Engineer: What surface does this nanobody cover on its target, an Activator of Hsp90 ATPase homologue 1/2-like C-terminal domain-containing protein from Acidimicrobiales?

The target: MSTFPSTPTGRVVTTGAGARLVIERTFKASIEDVWASLTEPDRLARWYGTLVGAARPGETVMVTMTAEEDAVAEPARILACDPPHRFVVEVGVQDPPWHLSVDLVETEGVTTMTFVQTLTDDVDVSDVGPGWEFYADRLTAALSGGVMPDWDADGYLDELSPHYARQRP

The starting nanobody: QVQLQESGGGLVQPGGSLRLSCAASGDIIRLKTMGWYRQSPGKQRELVATIINLPGFDHVYSVKGRFTISRENAKNAWYLQMNSLKPEDTGVYYCHAVDRKGVESWGQGTQVTVSS

Backbone model:
Amino acid sequence: MSTFPSTPTGRVVTTGAGARLVIERTFKASIEDVWASLTEPDRLARWYGTLVGAARPGETVMVTMTAEEDAVAEPARILACDPPHRFVVEVGVQDPPWHLSVDLVETEGVTTMTFVQTLTDDVDVSDVGPGWEFYADRLTAALSGGVMPDWDADGYLDELSPHYARQRP
Amino acid sequence: QVQLQESGGGLVQPGGSLRLSCAASGDIIRLKTMGWYRQSPGKQRELVATIINLPGFDHVYSVKGRFTISRENAKNAWYLQMNSLKPEDTGVYYCHAVDRKGVESWGQGTQVTVSS
Repeated sequence: MSTFPSTPTGRVVTTGAGARLVIERTFKASIEDVWASLTEPDRLARWYGTLVGAARPGETVMVTMTAEEDAVAEPARILACDPPHRFVVEVGVQDPPWHLSVDLVETEGVTTMTFVQTLTDDVDVSDVGPGWEFYADRLTAALSGGVMPDWDADGYLDELSPHYARQRP
Repeated sequence: QVQLQESGGGLVQPGGSLRLSCAASGDIIRLKTMGWYRQSPGKQRELVATIINLPGFDHVYSVKGRFTISRENAKNAWYLQMNSLKPEDTGVYYCHAVDRKGVESWGQGTQVTVSS
């Protein structure tokens, strides 16, 4: 069993177009299985939260992150969906909403996921980065049938915030 | 328990703006919620705006569209921007926080008066 948190894979990339949080993870699973875990309501509920609505480009779904008791539904507008390889969403009611993308590539039974969040000045990556590492570890556990990490008990913020704080754009 | 101190209250004319600040004694990224309440004369204390700190995501809620809550982690502070103020917005405004153990903290309050 892997200990939690996993060694962080995320990095902040800054270009002329702005800063992005990039997290790359590998899973010993088919691309179809990883895609299903990211997009199908029954699968997503195992590790991330509930999804309500039609997940098609131009549509908005409602997502509730059920790892926390106080979670409320947030809108996620689907900008692109190319199964089983890529989706792009805008999440939340804030302006601008969070812009997130996921790309999947499989080689010989191992799927690599590249997650990207566009960073705006109001986003503190030392808070957000540990959060995405937490959910990436939960996805790994869901795909493998392993033990789910706990945000507080496994110390995600304390353990991972320094890694991301050093990378603030 | 985090200690909270409000500032930025005062007298303002109708249609004006104020920005309230809440300074926290500890690292606010460790808080579960950060928010603002108010108490108008003769009424009970009521929620104005809140930030719920979820893993990797903030949920932001404000009762009135004229009011915007925001946070600044580097300064251990959060804010309430109040625009287009009306006389009914008069009251004492309190910052409020809940840590991840469920412990609540309140500021002492700052008076906002909207009057000609």

Analyst: A patch of hydrophobic side chains, including the target's Met65, Trp98, Phe134, Tyr135 and Trp151, with acidic residues around it. The binder's CDR2 lies on the patch, while CDR1 and CDR3 reach the acids. Numbering is sequential along each chain, not an antibody scheme. All structures and changes in binding here are computed, not measured.

Engineer: What do R30A in CDR1 and P55V in CDR2 do together?

Analyst: They are predicted to weaken binding. The binder's Arg30 forms a salt bridge with the target's Asp158, and its Pro55 rests against the target's Glu68, Phe134, Tyr135 and Trp151. The mutant has no reliable pose, and neither mutation can be blamed alone.

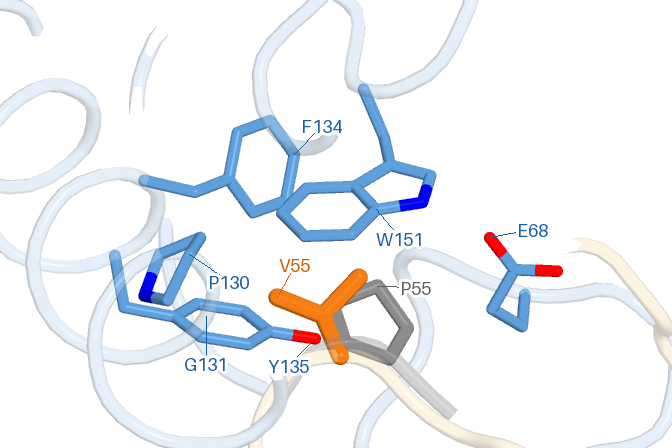
P55V overlaid on the earlier pose near the target's Glu68, Phe134, Tyr135 and Trp151, with the old side chain gray, the new one orange and target residues blue. These views use one predicted model apiece and draw its polar contacts as dashes; the text follows the consensus of the predictions, so the two can differ.

Engineer: And G56V with F57R, both in CDR2?

Analyst: This pair is predicted to strengthen binding, and becomes the current lead. Where glycine hardly makes contact, Val56 nestles against the target's Met65, Trp98, Gly131, Trp132 and Tyr135. Arg57 keeps phenylalanine's packing on the target's Glu74 and Trp98, adding a salt bridge to Glu74 and a hydrogen bond to Gln94. Filling a hydrophobic hollow and pairing charges could both contribute.

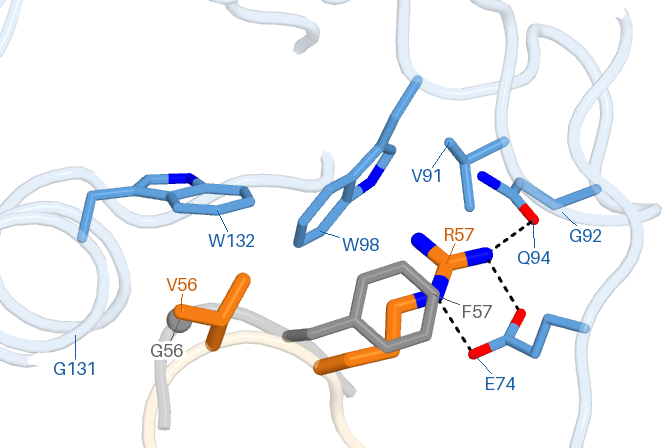
G56V and F57R among the target's Glu74, Gln94, Trp98, Gly131 and Trp132.

Engineer: What about P55E with R57G?

Analyst: Binding is predicted to weaken sharply, with no dependable pose. Glycine cannot make Arg57's salt bridge, and glutamate would put a negative charge beside the target's Glu68 and aromatic rings. Either could be costly.

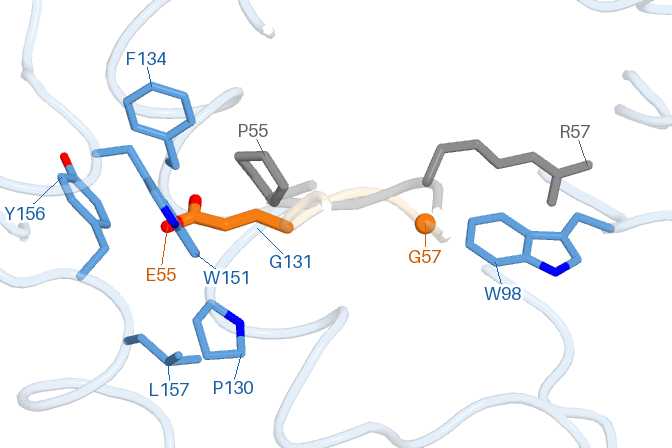
P55E and R57G overlaid on the earlier pose near the target's Trp98, Phe134 and Trp151.

Engineer: P55N on its own?

Analyst: It is predicted to weaken binding. Asparagine hydrogen-bonds to the target's Glu68 and Trp151 but gives up proline's packing on Phe134, and the binder's Arg100 loses the target's Asp152. Polar bonds seem a poor substitute for a rigid, nonpolar ring here.

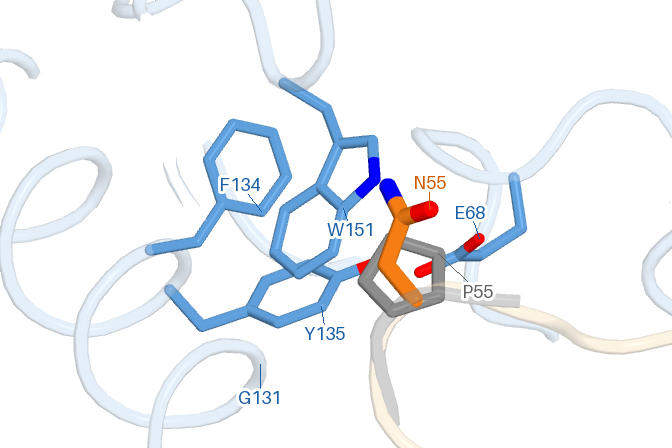
P55N beside the target's Glu68, Phe134 and Trp151.

Engineer: How does R30L fare?

Analyst: Leucine is predicted to weaken binding. It still touches the target's Asp158 but cannot form arginine's salt bridge, and new polar contacts elsewhere apparently do not compensate.

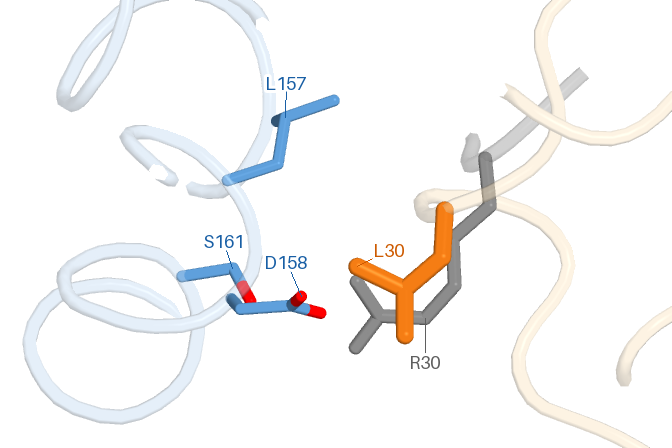
R30L near the target's Leu157, Asp158 and Ser161.

Engineer: And R57H?

Analyst: That is predicted to weaken binding too. Histidine keeps the packing on the target's Glu74 and Trp98 and the hydrogen bond to Gln94, but loses the Glu74 salt bridge. Being shorter and mostly uncharged, it probably complements that acid less well.

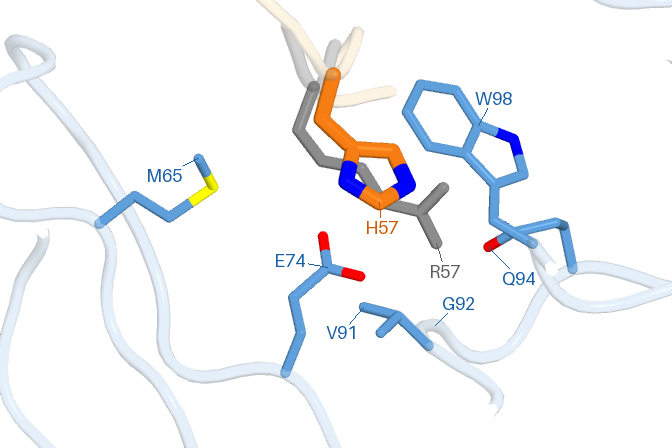
R57H among the target's Glu74, Gln94 and Trp98.

Engineer: What happens with R100I in CDR3?

Analyst: The mutation is predicted to weaken binding greatly. The binder's Arg100 lies against the target's Asp152 and pairs with its charge. Isoleucine offers that acid no polar partner, which may be why no convincing pose emerges.

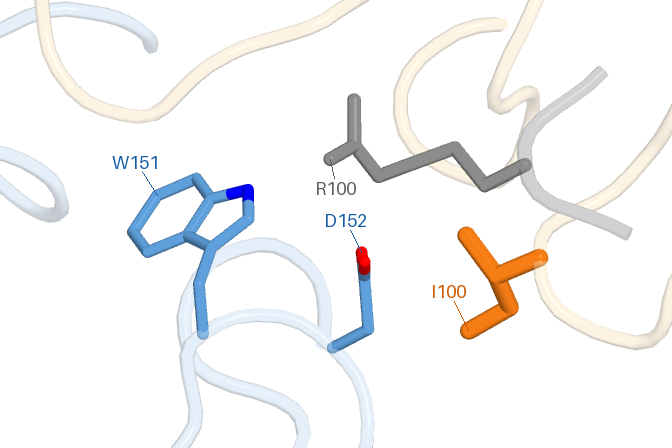
R100I near the target's Trp151 and Asp152.

Engineer: And R30M in CDR1?

Analyst: Binding is predicted to stay about the same, so the current lead stands. Methionine trades the salt bridge for packing on the target's Leu157 and Asp158. The charge therefore looks dispensable, perhaps because flexible methionine reaches a hydrophobic neighbour that leucine misses.

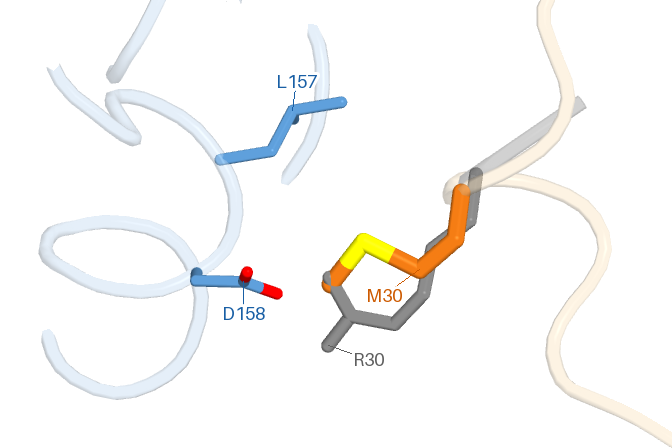
R30M beside the target's Leu157 and Asp158.

Engineer: What about I29S in CDR1 with R100K?

Analyst: Together they are predicted to weaken binding. Lysine preserves the salt bridge to the target's Asp152, but serine only grazes Leu157, where isoleucine packs. The binder's framework Asn73 also lets go of the target's Asp124. The two mutations' effects cannot be separated.

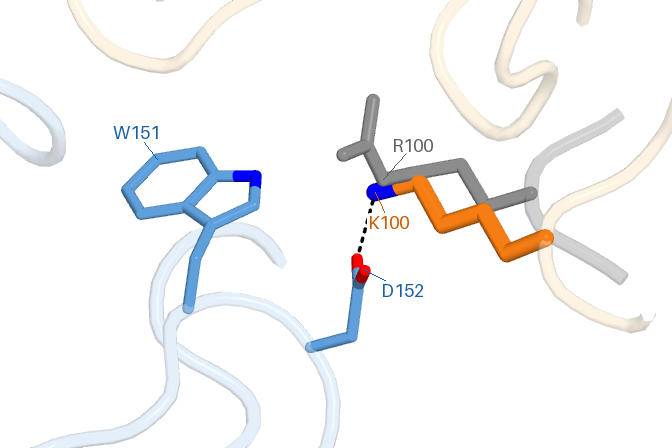
R100K beside the target's Trp151 and Asp152.

Engineer: K32I, also in CDR1?

Analyst: It is predicted to weaken binding severely, leaving no trustworthy pose. In the current lead, Lys32 merely brushes the target's Glu69 and Asp70, so direct contacts do not explain this. Its charge may matter at a distance, or it may support the loop's shape.

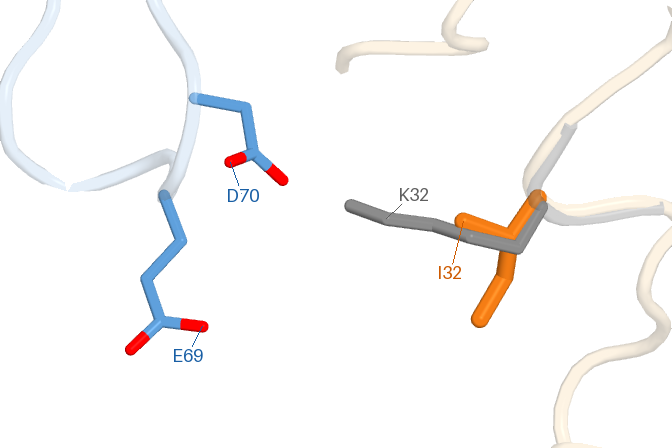
K32I overlaid on the earlier pose near the target's Glu69 and Asp70.

Engineer: How about R100N?

Analyst: Asparagine is predicted to weaken binding. The salt bridge to the target's Asp152 goes, and no lasting contact replaces it. The side chain is polar but possibly too short.

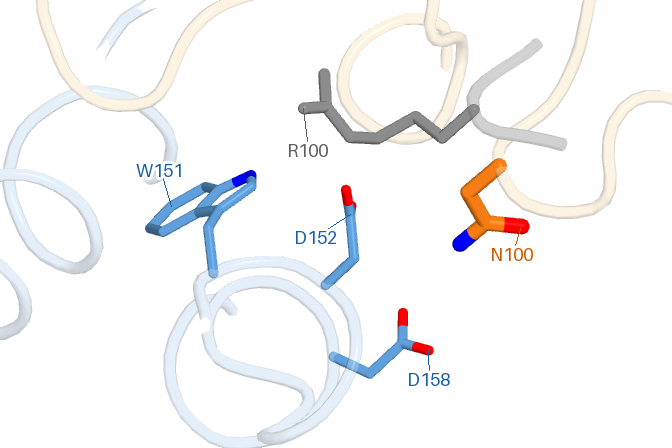
R100N near the target's Trp151, Asp152 and Asp158.

Engineer: And I52T in CDR2?

Analyst: This mutant is predicted to weaken binding. Isoleucine sits against the target's Asp70, whereas the smaller threonine only skims Glu69. The loop gains backbone hydrogen bonds to the target's Glu68, but the binder's Arg57 loses its bond to Gln94, suggesting a less favorable seating.

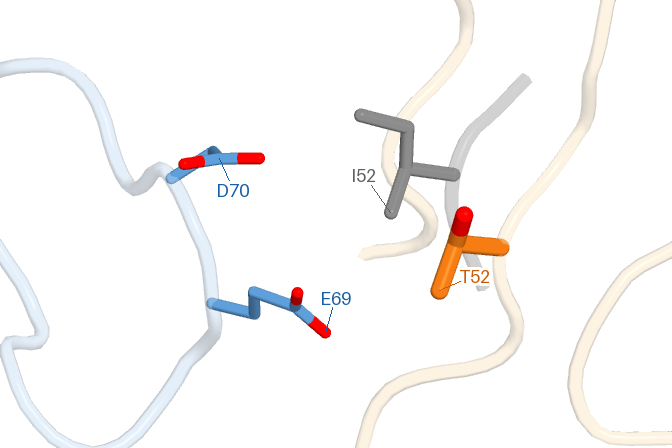
I52T near the target's Glu69 and Asp70.

Engineer: What does L54G do in that loop?

Analyst: It is predicted to strengthen binding, and is carried forward. Leucine's packing on the target's Glu68 and Ala71 largely disappears, but the binder's Val56 gains a backbone hydrogen bond to Glu68, and its Lys32 a salt bridge to the target's Glu69. Glycine may let the loop settle better, though that backbone bond also appears in less favored mutants.

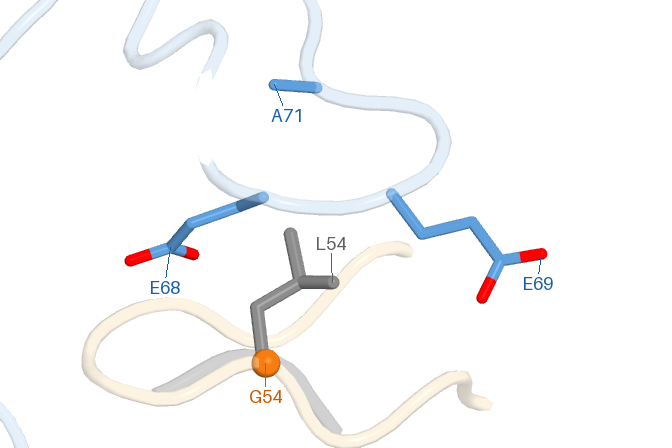
L54G near the target's Glu68, Glu69 and Ala71.

Engineer: And R100L?

Analyst: Leucine here is predicted to weaken binding. It leaves the target's Asp152 to lie against Leu157 and Asp158. The binder's Lys32 takes over the salt bridge, but its Arg30, Ile52 and Arg57 each lose a contact, so nonpolar packing seems insufficient.

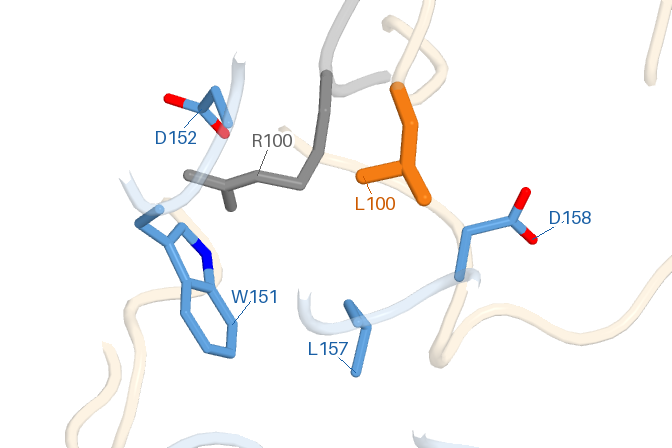
R100L among the target's Trp151, Asp152, Leu157 and Asp158.

Engineer: What about N53R in CDR2?

Analyst: Arginine is predicted to strengthen binding and joins the current lead. Asparagine scarcely reaches the target's Asp127, while the longer, positive side chain forms a salt bridge with it. That plausibly outweighs the packing CDR1 loses on the target's Leu157.

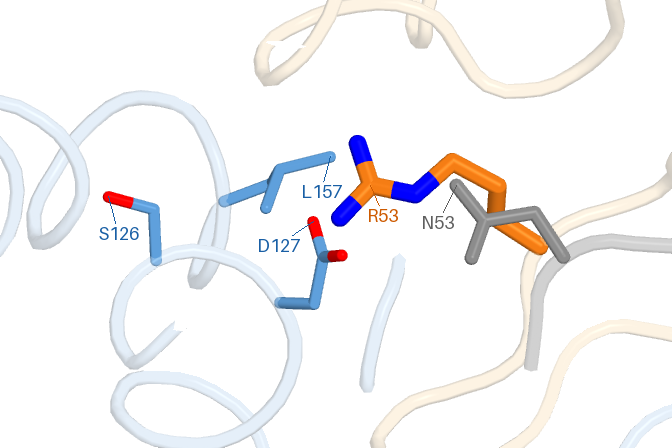
N53R beside the target's Ser126, Asp127 and Leu157.

Engineer: How does V56F compare?

Analyst: It is predicted to weaken binding by a wide margin. Phenylalanine touches everything valine does, but the binder's Arg57 loses the target's Trp98, and its Lys32 and Ile52 lose Glu69. The ring may be too bulky for the hollow, displacing its neighbours.

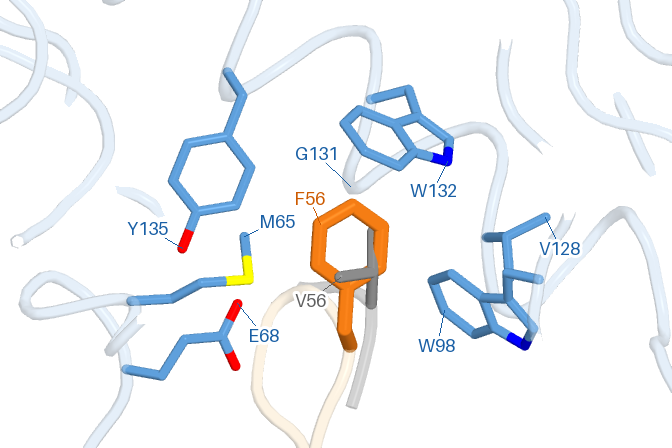
V56F among the target's Met65, Trp98, Trp132 and Tyr135.

Engineer: And I29S with R100Q?

Analyst: The combination is predicted to strengthen binding, and both mutations stay. Ser29 exchanges isoleucine's packing on the target's Ser126 for a backbone hydrogen bond to Ser161. Gln100 replaces the salt bridge to the target's Asp152 with a hydrogen bond, and also bonds to the backbone of Trp151, Tyr156 and Leu157. Its amide seems to have the reach asparagine lacks. Still, neither mutation is isolated, and the earlier I29S with R100K mutant comes from a different lead.

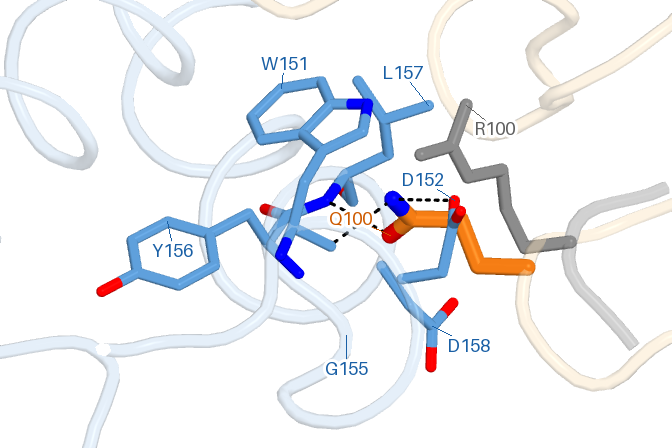
R100Q among the target's Trp151, Asp152, Gly155, Tyr156 and Leu157.

Engineer: Which design comes out best overall?

Analyst: That one, carrying I29S, N53R, L54G, G56V, F57R and R100Q. It is predicted to bind far more strongly than the start, with a confidently modelled interface.

Its sequence: QVQLQESGGGLVQPGGSLRLSCAASGDISRLKTMGWYRQSPGKQRELVATIIRGPVRDHVYSVKGRFTISRENAKNAWYLQMNSLKPEDTGVYYCHAVDQKGVESWGQGTQVTVSS

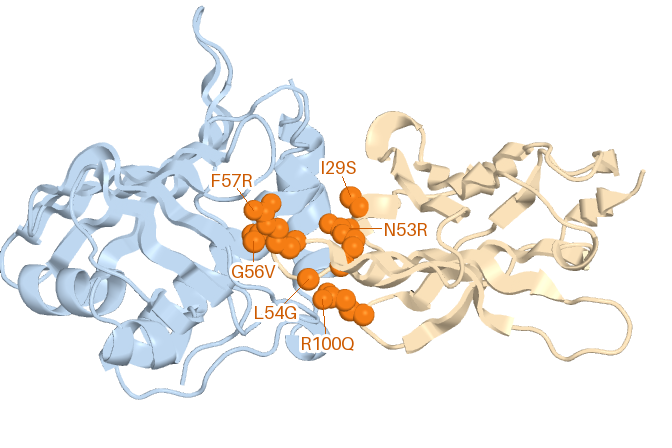
The whole final complex, with the target pale blue, the binder pale orange and side chains that differ from the start as orange spheres.

Engineer: So what does this target want from a binder?

Analyst: The predictions favor a compact, nonpolar CDR2 core: Pro55 against the target's Phe134, Tyr135 and Trp151, and Val56 in the hollow by Trp98 and Trp132. Glycine is preferred to leucine at binder position 54, and isoleucine to threonine at 52.

Around that core, they favor positive side chains facing acids. The binder's Arg53 and framework Arg71 meet the target's Asp127, Arg57 meets Glu74, and Lys32 ends up with Asp152. Arg30 pairs with the target's Asp158, though methionine serves about equally. Binder position 100 suits a long polar side chain, with glutamine favored alongside Ser29.

They disfavor a bulky ring at binder position 56, polar replacements for Pro55, histidine at 57, leucine at 30, isoleucine at 32, and short or nonpolar side chains at 100.